Interviewer: The target is an MGMT family protein from Solirubrobacterales.

Target sequence: MAGSANDARIRAQVLDIVRRLQVGRLTTHQAIGDELDVPARYVAYILSREDDPAVPVHRVVREDGSVGGGRRAAALRGALQVEGVPLDDRGRVTDLATRFERPVLDAESRADPATPPERSPLPER

Starting nanobody, numbered sequentially like the target: EVQLVESGGGLVQPGGSLRLSCAASGRTISTFEFGWFRQAPGKGRELVASIGVIGSDTYYPDSVEGRFTISRDNAKRMVYLQMNSLRAEDTAVYYCAAVDIASPSNPELYWGQGTQVTVSS

Computed backbone of the complex, before any changes:
């Protein structure tokens, strides 16, 4: 229960942060990971699997301004372009520092702290 | 496939208003993000308004903020740009652009043909 409940809670917190990003504002996988005390690669994994188009996953980039990799990279860059975010010839955001928004959980999410419960119980012992 | 057709441009005096329309055909637009861009003679194309999948998710550069308003009507497949308090420096060809953020096969940023806005006394 703890591992599955923890995964669901972390995912909900990541999505809460990302849904609050407005057009032209950006954050990073690392910044979200730091806020939630999880690895940036886990944040990237969560966002790579999100299918709801109302969640603006393209507004979360790597620290160097590159979009998340994979099959959607070109569409994520297109969404940034429609939002007026400048990209260099390698497809990296060039003004990340001026667009950066520190991840913040809302008051309801902070009342349920991001610290995950301990690991799932080991089934055989 | 989506086609975008802009309309509503014209000649207007400084201080006047215009409402541009972008009609999207071919598909529903609920997963699309849209932007209005403009290009004045001898200048590059610049963004003047963006709207996310959620219609309250909007952005304006400082040069037009408070004067321009982007909105969308997914049922009618329309995106609008309300332009108030127009100035001579707003004279440009205005383009609607769109991307489907849910279906990123081929990086297709769709563009309309543009509509001319001329602000002249």
């Amino acid at each position: 229960m703890a591992g599955s409940a923890n995964d669901a809670r972390i995912r909900a917190q990541v999505l809460d942060i990302v849904r609050r990003l407005q057009v032209g504002r950006l954050t990073t996988h690392q910044a979200i990971g730091d806020e939630l005390d999880v690895p940036a690669r886990y944040v990237a994994y969560i966002l790579s699997r999100e299918d709801d188009p109302a969640v603006p996953v393209h507004r979360v980039v790597r620290e160097d301004g590159s979009v998340g990799g994979g099959r959607r990279a070109a569409a994520l860059r297109g969404a940034l372009q429609v939002e007026g975010v400048p990209l260099d010839d390698r497809g990296r955001v060039t003004d990340l520092a001026t667009r950066f928004e520190r991840p913040v959980l809302d008051a309801e999410s902070r009342a349920d702290p991001a610290t995950p419960p301990e690991r799932s119980p080991l089934p055989e012992r | 496939e989506v086609q975008l057709v802009e309309s509503g441009g014209g000649l207007v005096q400084p201080g006047g208003s215009l409402r541009l329309s972008c009609a999207a055909s071919g598909r529903t637009i609920s997963t699309f993000e849209f932007g209005w861009f403009r290009q004045a003679p001898g200048k590059g194309r610049e963004l003047v308004a963006s709207i996310g999948v959620i219609g309250s998710d909007t952005y304006y550069p400082d040069s037009v903020e408070g004067r321009f308003t982007i909105s969308r009507d997914n049922a009618k497949r329309m995106v609008y740009l309300q332009m108030n308090s127009l100035r001579a420096e707003d004279t440009a060809v205005y383009y609607c652009a769109a991307v489907d953020i849910a279906s990123p096969s081929n990086p297709e940023l769709y563009w309309g043909q543009g509509t001319q806005v001329t602000v002249s006394s």

Designer: Every structure and outcome here comes from computation, with none measured experimentally.

Interviewer: Would D57V, in the binder's CDR2, change predicted binding?

Designer: Yes, it is predicted to be much weaker. D57 forms a salt bridge with target R59, hydrogen-bonds to the backbone of V23 and lies against Q22 and V23. Valine can make neither polar interaction, which probably explains why the variant has no reliable placement. The starting sequence remains the working design.

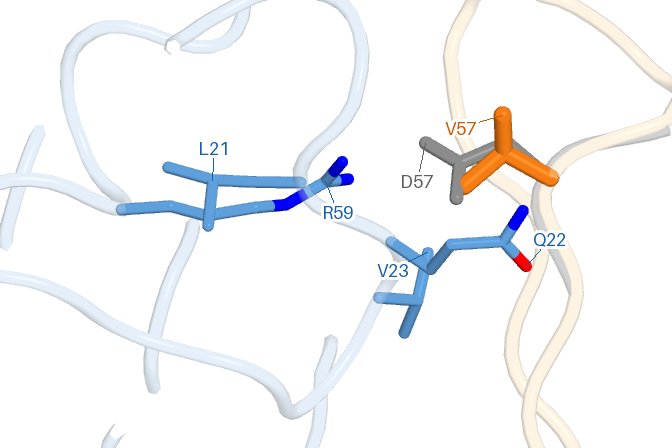
D57V overlaid on the earlier pose near target V23 and R59, with the old side chain gray, the new one orange and target residues blue. Dashes in these pictures mark polar contacts in a single prediction; the text follows the consensus of the predictions, so the two can differ.

Interviewer: True or false: E33D with F34S, both in CDR1, would boost predicted affinity.

Designer: False; predicted affinity falls sharply. Binder E33 hydrogen-bonds to target H58 and pairs with R59, while F34 only grazes V82. Shorter aspartate may not reach those partners, and serine may hollow out the nanobody's core. With no dependable pose, I can't separate the two. Both are dropped.

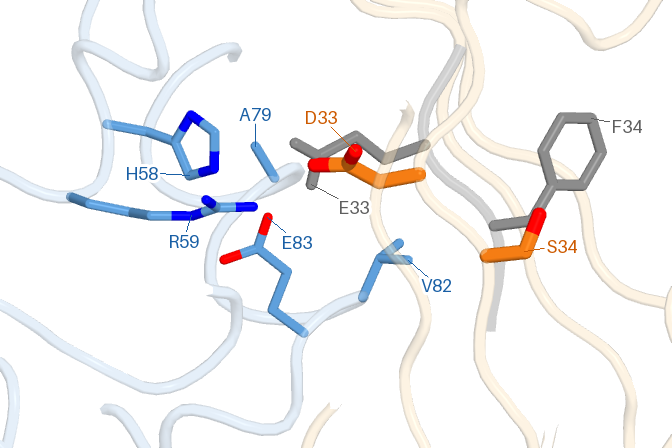
E33D and F34S near target H58, R59 and V82.

Interviewer: Would you expect G35S in CDR1 and I101T in CDR3 to help the binder engage?

Designer: No, together they should hinder it severely. Binder G35 just brushes target V82, and I101 rests against P53. The substitutions add bulk at the first site and shrink a hydrophobic side chain at the second. No convincing complex emerges to show which matters, and neither is kept.

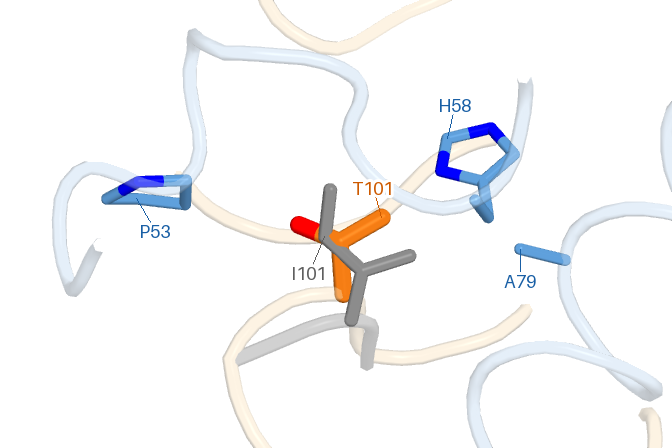
I101T overlaid on the earlier pose near target P53, H58 and A79.

Interviewer: Assume E33Y is introduced. Is binding predicted to drop?

Designer: No, it's predicted to rise. The glutamate has its bridge to target R59, but also sits near the like-charged E83. Tyrosine instead lies against H58 and hydrogen-bonds to the backbone of P53. Elsewhere, binder I101 gains contact with target A75, while binder S50 and D57 lose their hydrogen bonds to target backbone and D57 now lies close to E83. A neutral ring seems to suit this mixed-charge patch well enough to outweigh those costs. This becomes the working design.

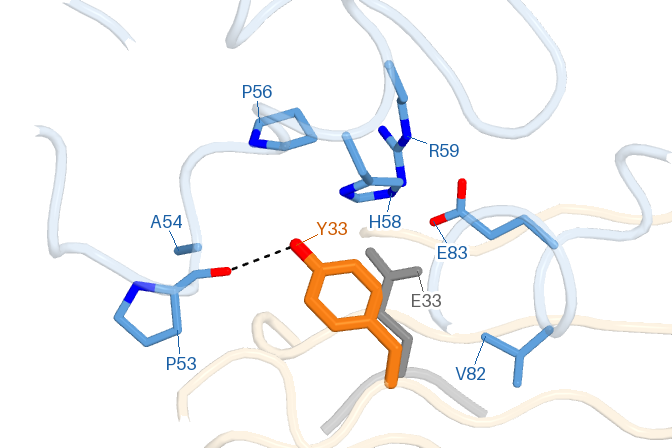
E33Y among target P53, H58, R59 and E83.

Interviewer: What's your verdict on D57E: a help, a hindrance, or neither?

Designer: Neither, really, by the prediction. The longer acid preserves the salt bridge to target R59, touches V23 and is no longer close to E83. Meanwhile, contact with target V82 passes from binder V99 to L47. Either acid appears to serve, so the working design keeps D57.

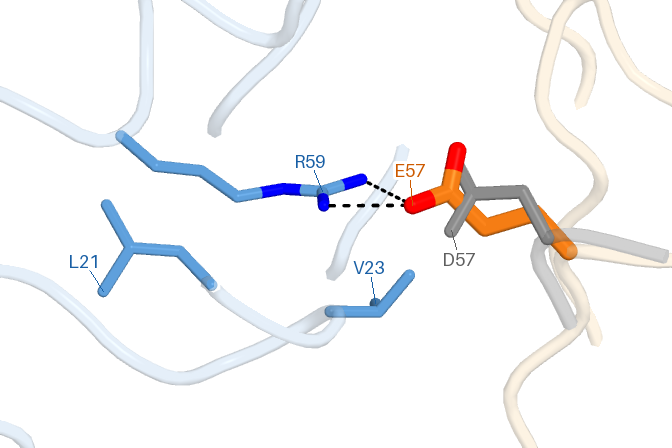
D57E beside target L21, V23 and R59.

Interviewer: Does G35D combined with V99Q, in CDR3, hurt predicted binding?

Designer: Yes, it hurts badly. Binder V99 fits against G78, A79 and V82 on a target helix, and G35 skims V82. Larger polar groups plausibly suit that nonpolar surface poorly, but the variant has no trustworthy pose and either substitution could be responsible. Both are discarded.

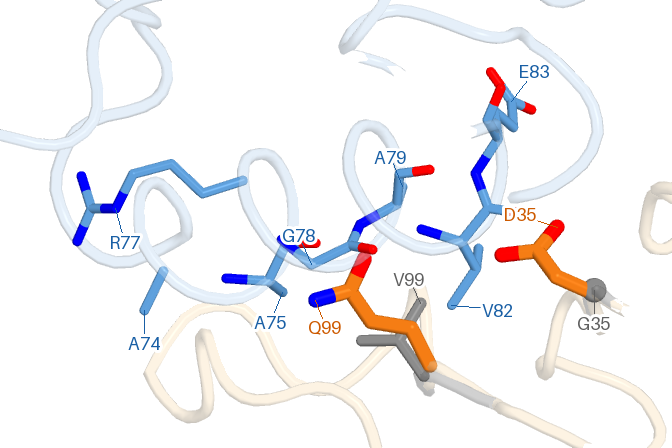
V99Q and G35D overlaid on the earlier pose near target G78, A79 and V82.

Interviewer: Would Y33Q leave the binder binding any differently in the model?

Designer: Yes, more weakly. Glutamine hydrogen-bonds to target E83, but gives up tyrosine's contact with H58 and its bond to the P53 backbone. Binder I101 also loses target A75. I infer that removing the original charge is only part of the story, and the ring itself contributes. Y33 stays.

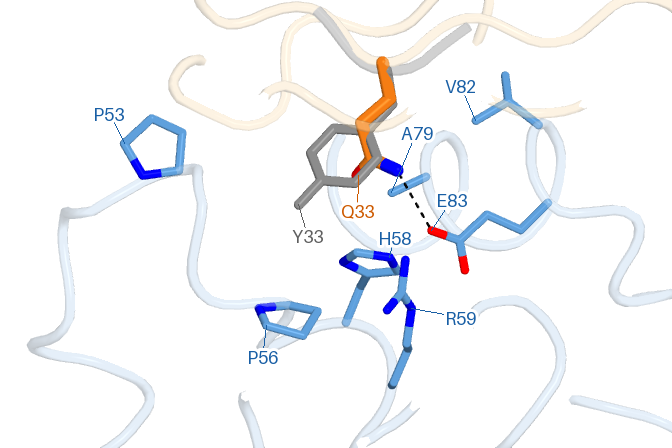
Y33Q near target P53, H58 and E83.

Interviewer: True or false: G35T alone would raise predicted affinity.

Designer: False; it drops steeply in the prediction. Glycine makes only glancing contact with target V82, yet threonine leaves no credible pose. There may be no room for a side chain, or the binder's fold may depend on glycine here. That could also account for the variants carrying G35S and G35D, without clearing their partner substitutions. G35 stays.

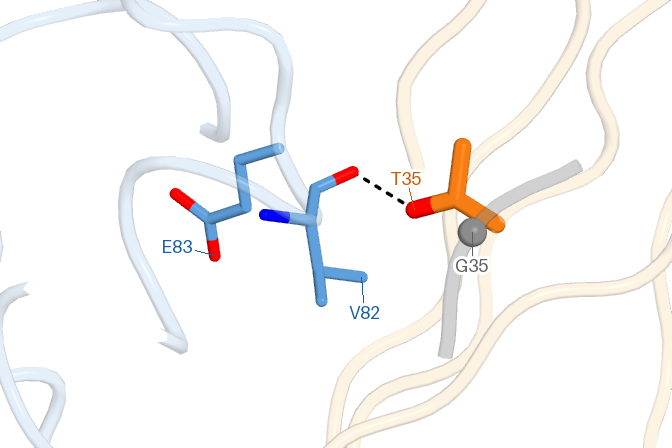
G35T near target V82 and E83.

Interviewer: Would you expect I101L with N106S, both in CDR3, to help engagement?

Designer: Yes, they should help. In the working design, I101 touches target P53, A75 and L76. Leucine leaves P53, retains A75 and L76, and adds H58 and A79. Binder residue 106 goes from no consistent contact to brushing target A74, while V99 loses target V82. Leucine branches farther from the backbone and may fit between these helices better, though neither substitution is tested alone. Both enter the working design.

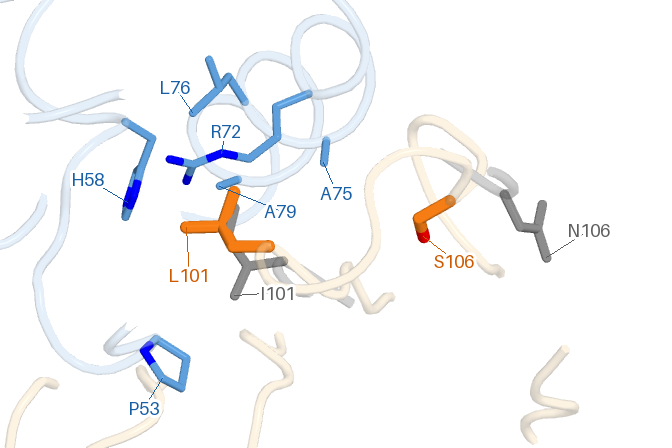
I101L and N106S with target P53, H58, A75, L76 and A79.

Interviewer: Assume S50M in CDR2 and P104S in CDR3 are introduced. Is binding predicted to drop?

Designer: Yes, it's predicted to drop. Methionine presses against target V23, V82 and E83, which serine only skims, and binder residue 104 touches target R71 either way. The contacts don't explain the decline. Crowding by methionine or a looser loop without proline are possibilities. Neither is carried forward.

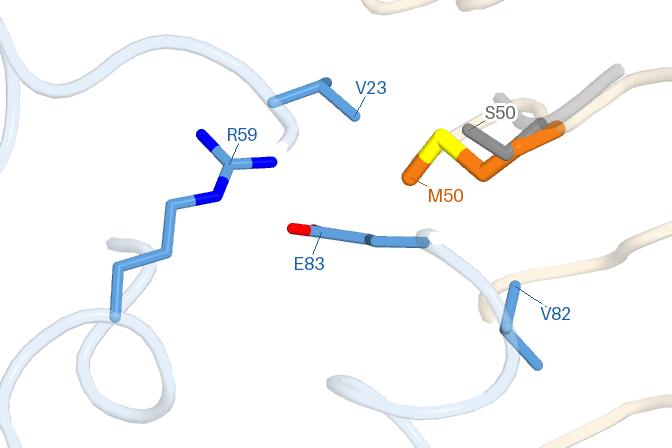
S50M near target V23, V82 and E83.

Interviewer: And your verdict on Y33F together with D57E?

Designer: A predicted help. Phenylalanine stays against target H58 and forgoes the hydrogen bond to P53, so the hydroxyl looks dispensable. E57 keeps the R59 bridge and adds V23, though it remains near E83. Binder S50 regains its hydrogen bond to the target's V82 backbone, while L47 loses target G84. D57E alone is neutral in an earlier background, which hints at phenylalanine, but the pair may act together. The working design takes both.

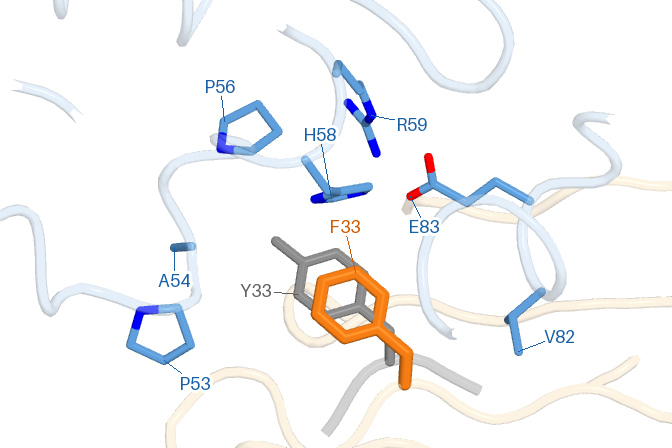
Y33F near target P53, H58 and E83.

Interviewer: Does Y59H in CDR2, combined with L101T, hurt predicted binding?

Designer: No, it is essentially unchanged. Histidine touches target V23 just as tyrosine does. T101 holds on to target L76, loses H58, A75 and A79, and uses its own backbone to hydrogen-bond to R72. That bond may offset the lost packing, so leucine is evidently not the only option. The working design keeps Y59 and L101.

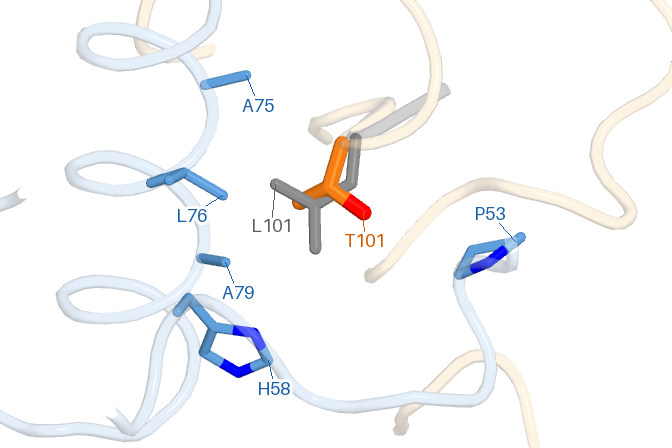
L101T near target H58, A75, L76 and A79.

Interviewer: Would F33H make any difference to modelled binding?

Designer: No, essentially none. Histidine only grazes target P53, H58, V82 and E83, and binder S50 loses its packing against V82. Since the outcome holds, a largely uncharged ring in this space may matter more than tight contact with H58. F33 is retained.

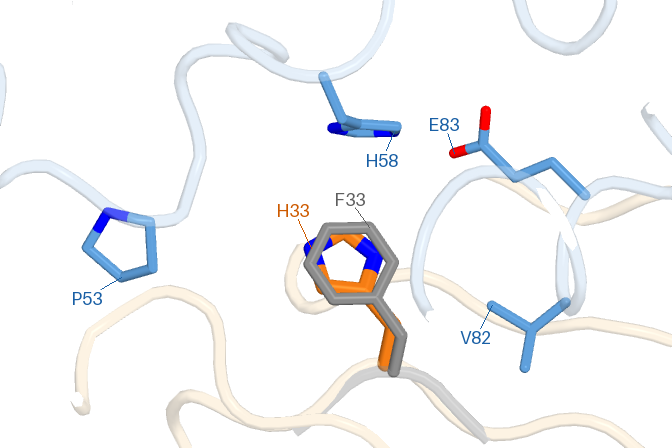
F33H among target P53, H58, V82 and E83.

Interviewer: True or false: I54R in CDR2 with L109W in CDR3 would boost predicted affinity.

Designer: False; a large fall is predicted. Arginine still touches target A54. Tryptophan keeps leucine's contacts with target G78 and Q81, adding V82 and a hydrogen bond to Q81. But binder V99 loses its contact with target A79, L101 with H58, and E108 with R77. The added bulk may shift CDR3 along the helix, though I can't assign that to one substitution. Both are dropped.

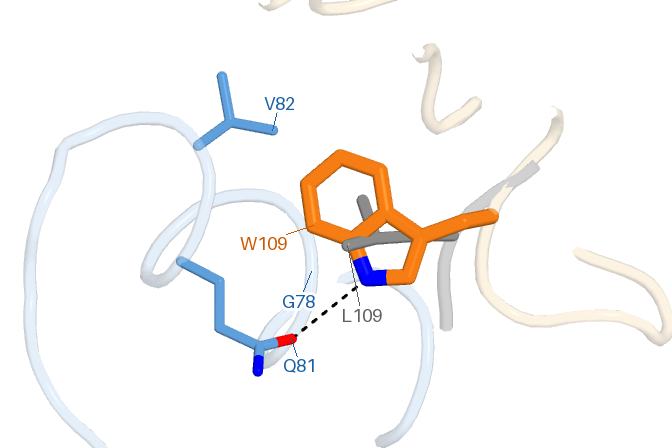
L109W beside target G78, Q81 and V82.

Interviewer: Would you expect D100N with L101F, both in CDR3, to help engagement?

Designer: No, they should hinder it greatly. Binder residue 100 brushes target A75 either way. Phenylalanine retains target H58, A75 and L76, gains P53 and V57, and loses A79. The ring may be too large for this site, or losing aspartate's charge may unsettle the loop; the contacts don't decide it. Neither is kept.

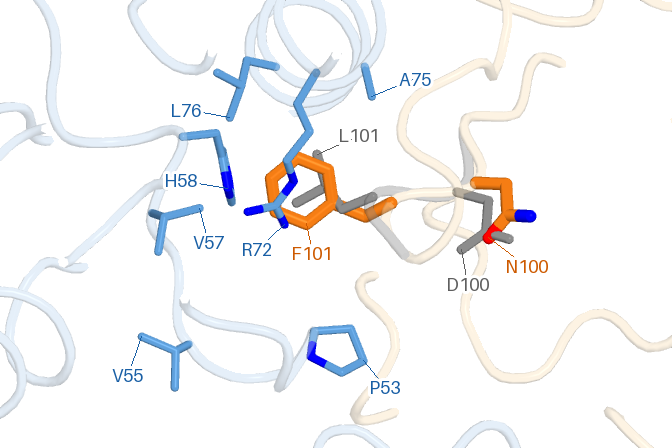
L101F and D100N near target P53, V57, H58, A75 and L76.

Interviewer: Which design comes out best overall?

Designer: The one carrying E33F, D57E, I101L and N106S. It is predicted to bind far better than the start, with a confidently modelled interface.

Its sequence is: EVQLVESGGGLVQPGGSLRLSCAASGRTISTFFFGWFRQAPGKGRELVASIGVIGSETYYPDSVEGRFTISRDNAKRMVYLQMNSLRAEDTAVYYCAAVDLASPSSPELYWGQGTQVTVSS

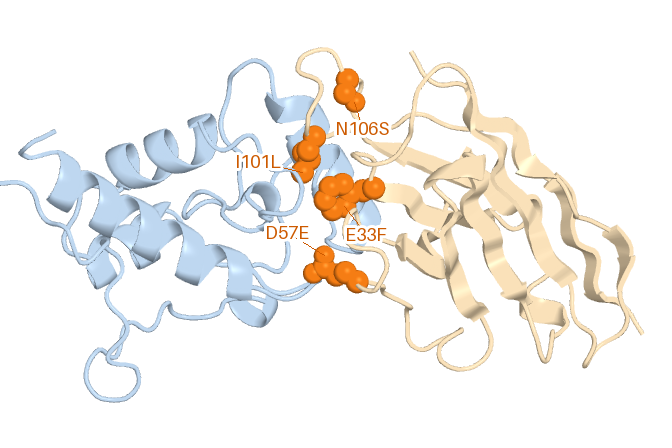
The whole final complex, with the target pale blue, the binder pale orange and side chains that differ from the start as orange spheres.

Interviewer: What does this target want from a binder?

Designer: The predictions favor a ring at binder position 33, beside target H58, and an acid at 57 to pair with target R59. They favor a medium-sized residue at 101, with leucine reaching target H58, A75, L76 and A79, although threonine is tolerated alongside Y59H. Binder V99 and L109 cover the helix around target G78, E108 pairs with target R77, and the small S50 bonds to the target's V82 backbone, though none of these is tested alone.

Keep glycine at binder position 35, and avoid valine at 57 and glutamate or glutamine at 33. Be wary of extra bulk at 50, 54, 99, 101 and 109, remembering that this evidence comes only from paired substitutions.